Shaping a nanobody against a staphylococcal bacteriocin

The starting design is a nanobody that lies across the strands of a lactococcin 972 family bacteriocin from Staphylococcus, using its framework as well as its CDR loops. All structures and binding verdicts here come from computation, not experiment.

Target sequence, possibly a single domain: MQKGRKSGGYWIRGTTNKSVISKYKHYTHQGHASVINGNGTHKSGGWKAKGHWSDAVLKRTKHGNEAFYDHT

Starting nanobody: QVQLQESGGGLVQPGGSLRLSCAASGRPVSEYFNSWFRQAPGKEREFVAVAIARRRRAFYADSVQGRFTVSRDDAKNTVYLQMNSLKPEDTAVYYCAIQDDGDGDEGKVYWGQGTQVTVSS

Folding the sequences together gives this model.
């Protein structure tokens, strides 16, 4: 799992034994987190207001897992 | 059921460009998450790009960011992957996949058969 400040927000992302995870909060704008796995399944945590976490968690595959963040 | 057919692969020199096509039967491609994956010989399949269902938002793997672009043509019900500034490490079989906008794991994912892209001198 990796974490840190990104583009005016805070992004937590990576894989566990079972999941691919993206969590993002923007300090002054809306934030969004999402993930995809190697089966092509995508999941969104939804757009959240400033200071609120957008959380996406999806069952991982062996390969092809990716996490994303976005903001307004 | 949805069927996908990739095309547009081939042999290209480093620095060149190719446009892959993924023609879909059935429902409009704009109603799906449209993704691209690739698999090089002896390597694991990896994520390349995804275009979000019903939106113009797309995400890319770091290795292709700024070089590859996903787009759609609704009239042809086709998703495209424009690949510019190609490198030998982009050599792989490229697969398109689509997922119904049914929120996460409940949406069915459909895969194409793959198209070969080879980047070499």
């Amino acid at each position: 799992m990796q974490k840190g400040r990104k583009s005016g927000g805070y992004w937590i992302r990576g894989t566990t034994n079972k999941s691919v995870i993206s969590k993002y909060k923007h300090y002054t704008h809306q934030g969004h987190a999402s993930v995809i796995n190697g089966n092509g399944t995508h999941k969104s945590g939804g757009w959240k207001a400033k200071g609120h976490w957008s959380d996406a968690v999806l069952k991982r595959t062996k390969h092809g897992n990716e996490a994303f963040y976005d903001h307004t | 059921q949805v069927q996908l057919q990739e095309s547009g692969g081939g042999l290209v020199q480093p620095g060149g460009s190719l446009r892959l096509s993924c023609a879909a039967s059935g429902r409009p491609v704009s109603e799906y998450f449209n993704s691209w994956f690739r698999q090089a010989p002896g390597k694991e399949r990896e994520f390349v790009a995804v275009a979000i269902a019903r939106r113009r938002r797309a995400f890319y793997a770091d290795s292709v960011q700024g070089r590859f672009t996903v787009s759609r043509d609704d009239a042809k019900n086709t998703v495209y992957l424009q690949m510019n500034s190609l490198k030998p490490e982009d050599t792989a079989v490229y697969y398109c996949a689509i997922q119904d906008d049914g929120d996460g794991d409940e949406g069915k994912v459909y895969w194409g058969q793959g198209t070969q892209v080879t980047v070499s001198s």

Numbering is sequential along each chain, not by an antibody scheme. The binder's framework residues Phe37 and Phe47 cover target Ile36, while Phe47, Val50 and Phe59 gather around target Phe68. Binder Phe33 and Gln99 meet target His42, and binder Arg57 forms a salt bridge with target Asp70. Each design below modifies the best design so far and is compared with it.

1. Q: Does Val109His make this binder stickier to the target? A: No, it is predicted to be less sticky. Val109, in CDR3, rests against target Gly40 and Thr41. The histidine design cannot be placed reliably, so we can only infer that a larger, polar ring suits this spot poorly.

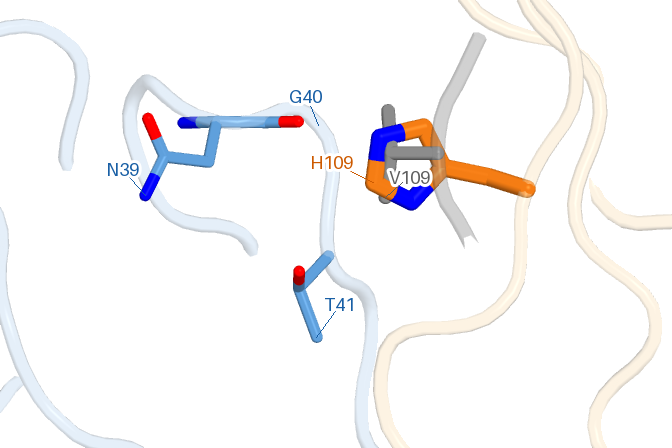
Val109His near target Asn39, Gly40 and Thr41, with the old side chain gray, the new one orange and target residues blue. Here and below, any dashes link polar atoms that lie close in one sampled model; only those that persist from model to model count as bonds in the text.

2. Q: Ser35Arg: keep or toss, binding-wise? A: Toss; predicted binding worsens sharply. Ser35, in CDR1, just grazes target Ile36, and the arginine design has no dependable pose. A long, charged side chain may be hard to fit beside that hydrophobic residue.

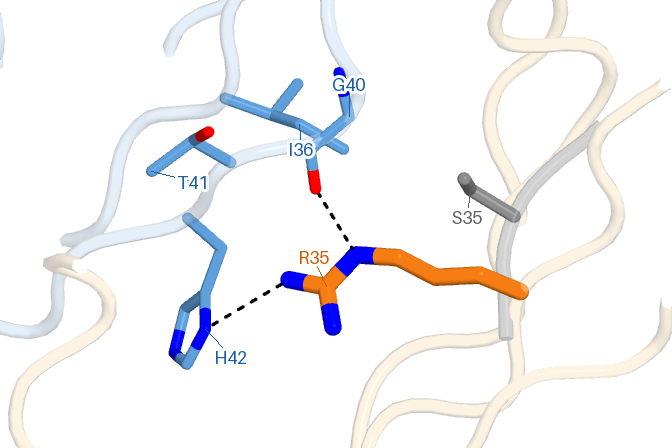
Ser35Arg beside target Ile36, Gly40, Thr41 and His42.

3. Q: Is binding preserved, improved, or reduced following Ser35Tyr with Asp105Gly? A: Reduced, in the prediction. Tyrosine adds bulk near target Ile36, while glycine replaces a CDR3 residue with no lasting target contact. Crowding is plausible, but the pose is uncertain and neither substitution can be singled out.

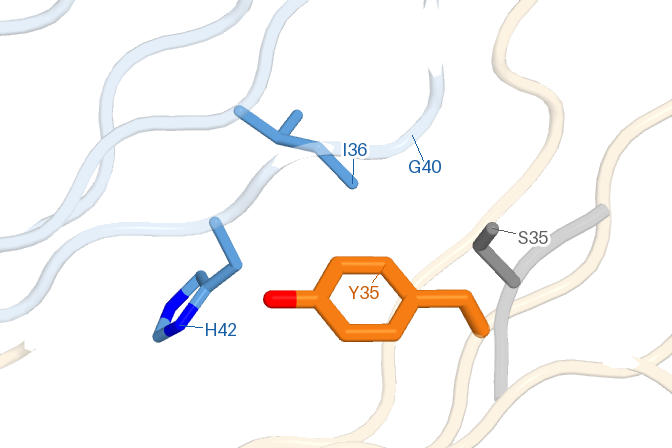
Ser35Tyr beside target Ile36, Gly40 and His42.

4. Q: Do Val50Ile and Ile52Asn together make the binder stickier? A: Yes, it is predicted to be stickier, and both CDR2 substitutions carry forward. Val50 touches target Ile36 and Phe68, whereas the longer Ile50 spans His42 and Phe68. Position 52 gives up a faint touch on target His42, and binder Phe59 gains contact with target Asp70. Better hydrophobic filling may help, though the pair shares the credit.

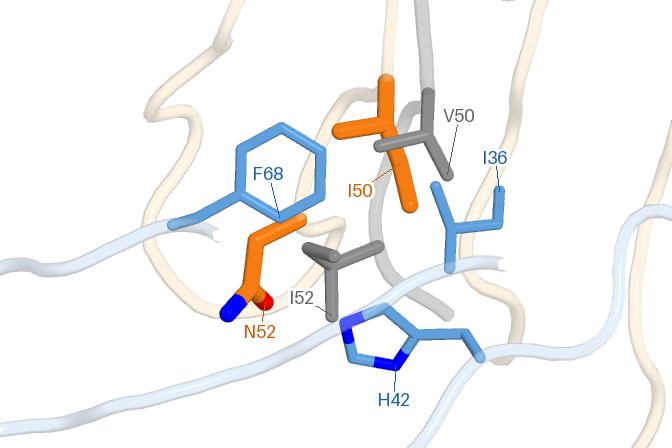
Val50Ile and Ile52Asn with target Ile36, His42 and Phe68.

5. Q: Asp105Trp: keep or toss? A: Toss; computed binding worsens. Binder Asp105 now brushes target Thr41, and tryptophan leaves the binder without a trustworthy pose. So faint a contact does little to explain the loss.

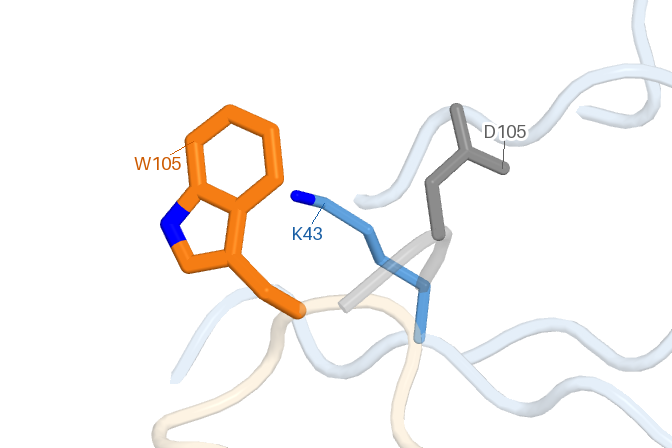
Asp105Trp laid onto the earlier design's pose, near target Lys43.

6. Q: Is binding preserved, improved, or reduced following Arg55Asn? A: Improved, as modelled, so Asn55 stays. In CDR2, Arg55 leans on target Trp47, while asparagine only skims target His32 and Ser34. The gains come next door: the backbones of binder Arg54 and Arg56 hydrogen-bond to target Trp47 and Asp70 respectively, and Arg56 reaches target Thr72. The shorter side chain seems to let the loop settle.

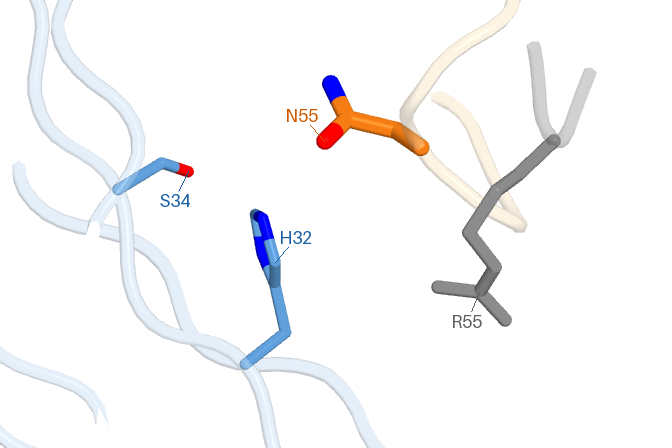
Arg55Asn near target His32 and Ser34, with the old binder laid onto the new pose.

7. Q: With Asn55 in place, does Asp105Trp make the binder stickier? A: No, it is predicted to be far less sticky. Where aspartate has no stable contact, tryptophan meets target Lys43, and binder Glu106 picks up target Thr41. But both new CDR2 backbone hydrogen bonds vanish, as does binder Arg56's contact with target Trp47. Bulk in CDR3 may shift the binder at CDR2's expense.

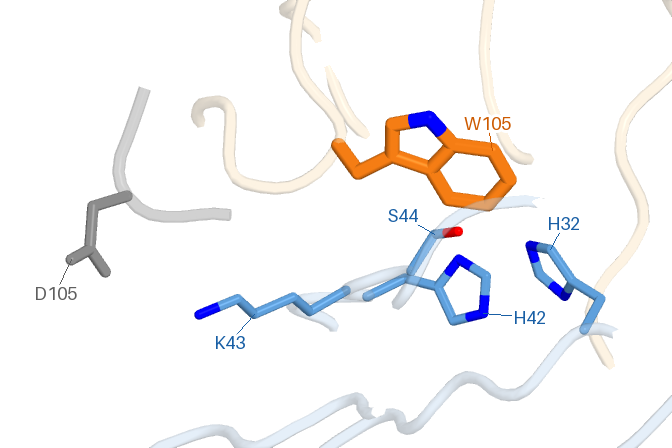
Asp105Trp with target His32, His42, Lys43 and Ser44, the old binder laid onto the new pose.

8. Q: Asn52Val: keep or toss? A: Toss; expected binding falls steeply. Asn52 only grazes target His42, and valine holds no contact. Yet binder Arg54 and Arg56 lose their backbone hydrogen bonds, and Arg56 leaves target Trp47. Asparagine may support the loop's shape in a way that a branched, hydrophobic residue does not.

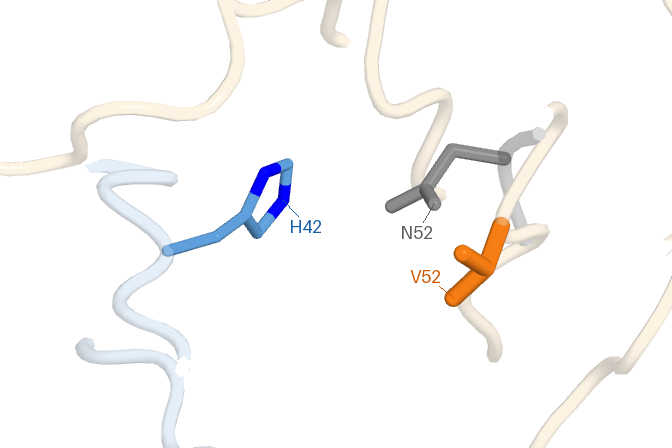
Asn52Val near target His42.

9. Q: Is binding preserved, improved, or reduced following Phe59Leu? A: Greatly reduced, by prediction. This CDR2 phenylalanine covers target Phe68 and Tyr69, but leucine reaches only Phe68. Hydrogen bonds from binder Arg56 to target Asp70 and from binder Arg57 to the target's Tyr69 backbone also go. The broad ring probably steadies the binder along this strand.

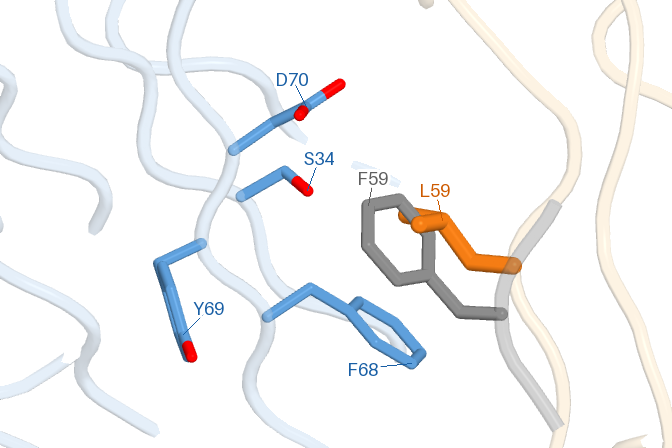
Phe59Leu with target Ser34, Phe68, Tyr69 and Asp70.

10. Q: Does Phe33Ile make the binder stickier? A: Yes, the prediction is stickier, and Ile33 joins the best design so far. Both side chains at this CDR1 position sit against target His42, so the contacts do not explain the gain. The more compact isoleucine may simply fit better.

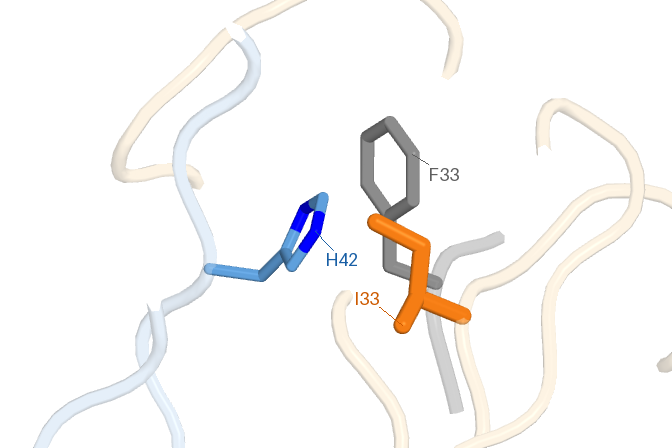
Phe33Ile against target His42.

11. Q: Arg56Tyr: keep or toss? A: Toss; modelled binding worsens. Arg56 lies against target Trp47 and Thr72 and bonds to Asp70 through its backbone, whereas tyrosine keeps none of this. Binder Arg54 also loses target Trp47, and binder Arg57 and Phe59 lose target Tyr69. A flexible, positive side chain likely suits the tryptophan's face better than a stiff ring.

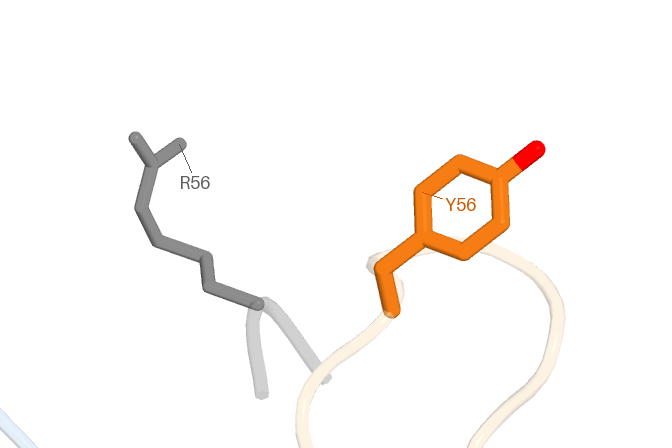
Arg56Tyr, with the old binder laid onto the new pose and no target residue close enough to draw.

12. Q: Is binding preserved, improved, or reduced following Val109Ala? A: Much reduced, in the model. Alanine still touches target Gly40, binder Trp111 joins it there, and binder Arg57 adds packing against target Asp70. However, binder Arg54 and Arg56 lose their backbone bonds and their hold on target Trp47. Valine may be a spacer that sets the binder's angle.

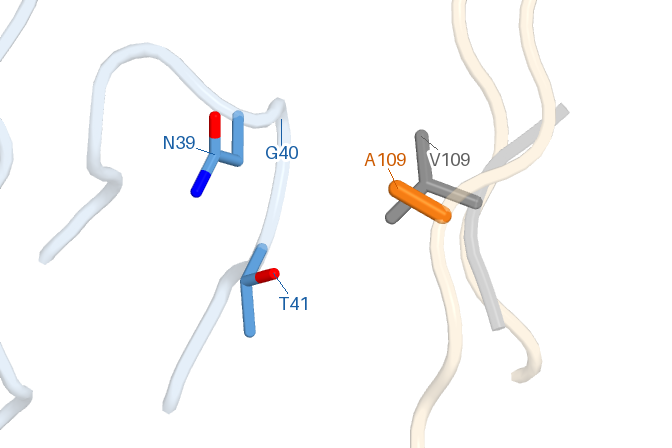
Val109Ala near target Asn39, Gly40 and Thr41.

13. Q: Does Arg57Ile make the binder stickier? A: No, it is expected to be less sticky. Arg57 pairs with target Asp70 and hydrogen-bonds to the backbone of Tyr69. Isoleucine, with no charge or side-chain donor, merely brushes target Trp47 and Asp70. Binder Arg54 and Arg56 lose their backbone bonds too, suggesting that Arg57 anchors the loop.

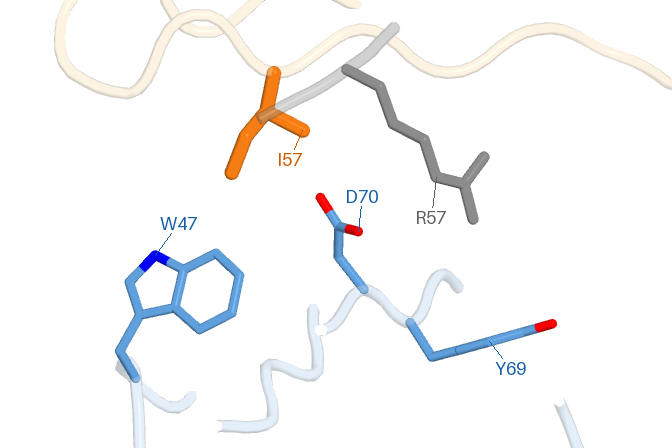
Arg57Ile with target Trp47, Tyr69 and Asp70.

14. Q: Arg54His with Arg56Trp: keep or toss? A: Toss; predicted binding drops heavily. The two arginines engage target Trp47, Asp70 and Thr72 between them, and neither replacement holds a contact. Binder Arg57 and Phe59 lose target Tyr69, and framework Arg45 loses its bond to the target's Gly38 backbone. This echoes Arg56Tyr, though either substitution could contribute.

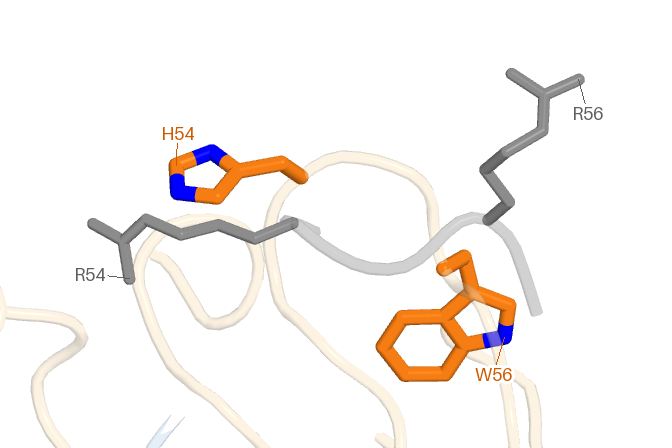
Arg54His and Arg56Trp, with the old binder laid onto the new pose and no target residue close enough to draw.

15. Q: Is binding preserved, improved, or reduced following Arg54His with Phe59Val? A: Strongly reduced, as computed. His54 retains the backbone bond to target Trp47 and adds contact with Ser44. Val59 keeps target Phe68 but loses Tyr69 and Asp70, and binder Arg57's bond to Tyr69 breaks. The likeness to Phe59Leu points toward the missing ring, without clearing His54.

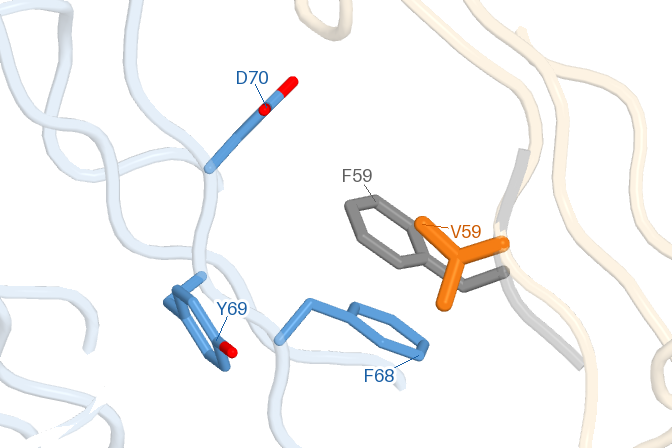
Phe59Val with target Phe68, Tyr69 and Asp70.

16. Q: Does Val109Asn make the binder stickier? A: No, the model makes it far less sticky. Valine's contact with target Gly40 gives way to an uncertain pose. Asparagine is similar in size but polar, so, taken with histidine and alanine, it suggests that both size and hydrophobicity matter here.

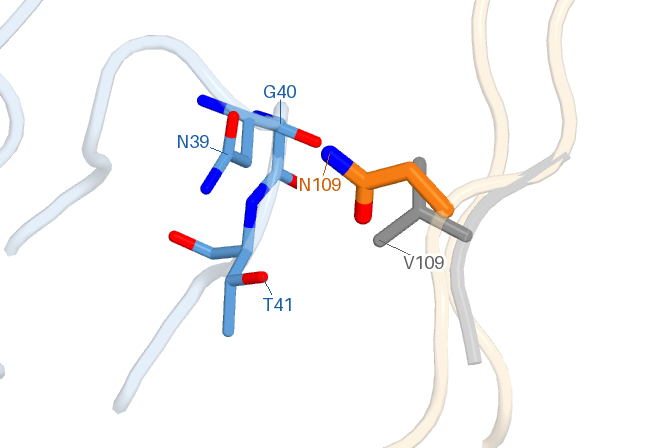
Val109Asn laid onto the earlier design's pose, near target Asn39, Gly40 and Thr41.

17. Q: Asn55Gln: keep or toss? A: Toss; computed binding worsens. Asn55 lightly touches target His32, Ser34, His42 and Asp70, while glutamine forms a hydrogen bond to Ser34. That added bond cannot account for the decline. As with arginine, the extra length may suit the loop less well.

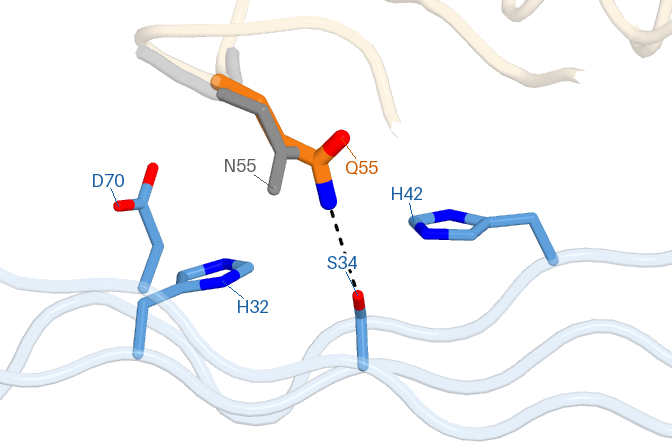
Asn55Gln among target His32, Ser34, His42 and Asp70.

18. Q: Is binding preserved, improved, or reduced following Ile50Gly? A: Severely reduced, by prediction. Ile50 bridges target His42 and Phe68, and with glycine no reliable pose emerges. Removing the side chain probably leaves a hollow between those rings.

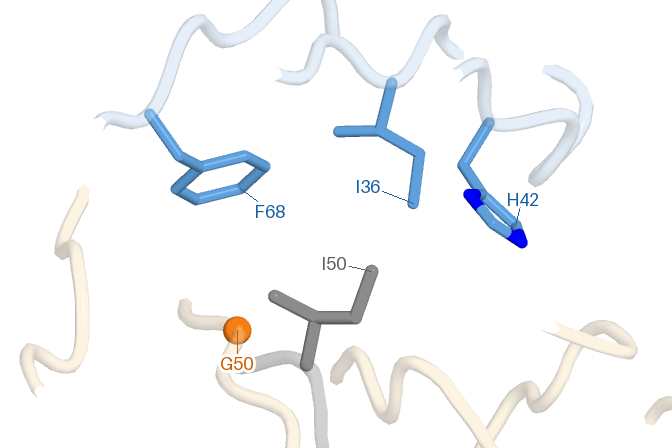
Ile50Gly with target Ile36, His42 and Phe68.

The best overall is design 10, which carries Phe33Ile, Val50Ile, Ile52Asn and Arg55Asn. It is predicted to bind far better than the starting design, with moderate confidence in its modelled interface.

Final nanobody: QVQLQESGGGLVQPGGSLRLSCAASGRPVSEYINSWFRQAPGKEREFVAIANARNRRAFYADSVQGRFTVSRDDAKNTVYLQMNSLKPEDTAVYYCAIQDDGDGDEGKVYWGQGTQVTVSS

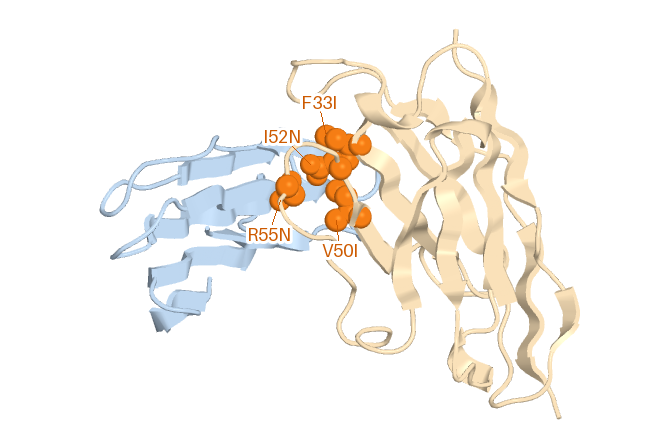
The final complex, with the target pale blue, the binder pale orange and side chains that differ from the start as orange spheres.

What does this target want? The predictions favor hydrophobic cover over its Ile36, His42 and Phe68: binder isoleucines at 33 and 50, an aromatic ring at 59, and the untested framework residues Phe37 and Phe47. Beside target Gly40, they favor valine at binder position 109 over smaller or polar choices.

Around target Trp47, Tyr69 and Asp70, they favor arginines at binder positions 56 and 57, with short, polar asparagines at 52 and 55 that appear to help CDR2 make its backbone hydrogen bonds. They argue against bulk at binder positions 35 and 105, rings at 56, and trimming 50 or 59. Above all, they favor keeping the CDR2 bonds intact, since new contacts elsewhere do not make up for their loss in these models.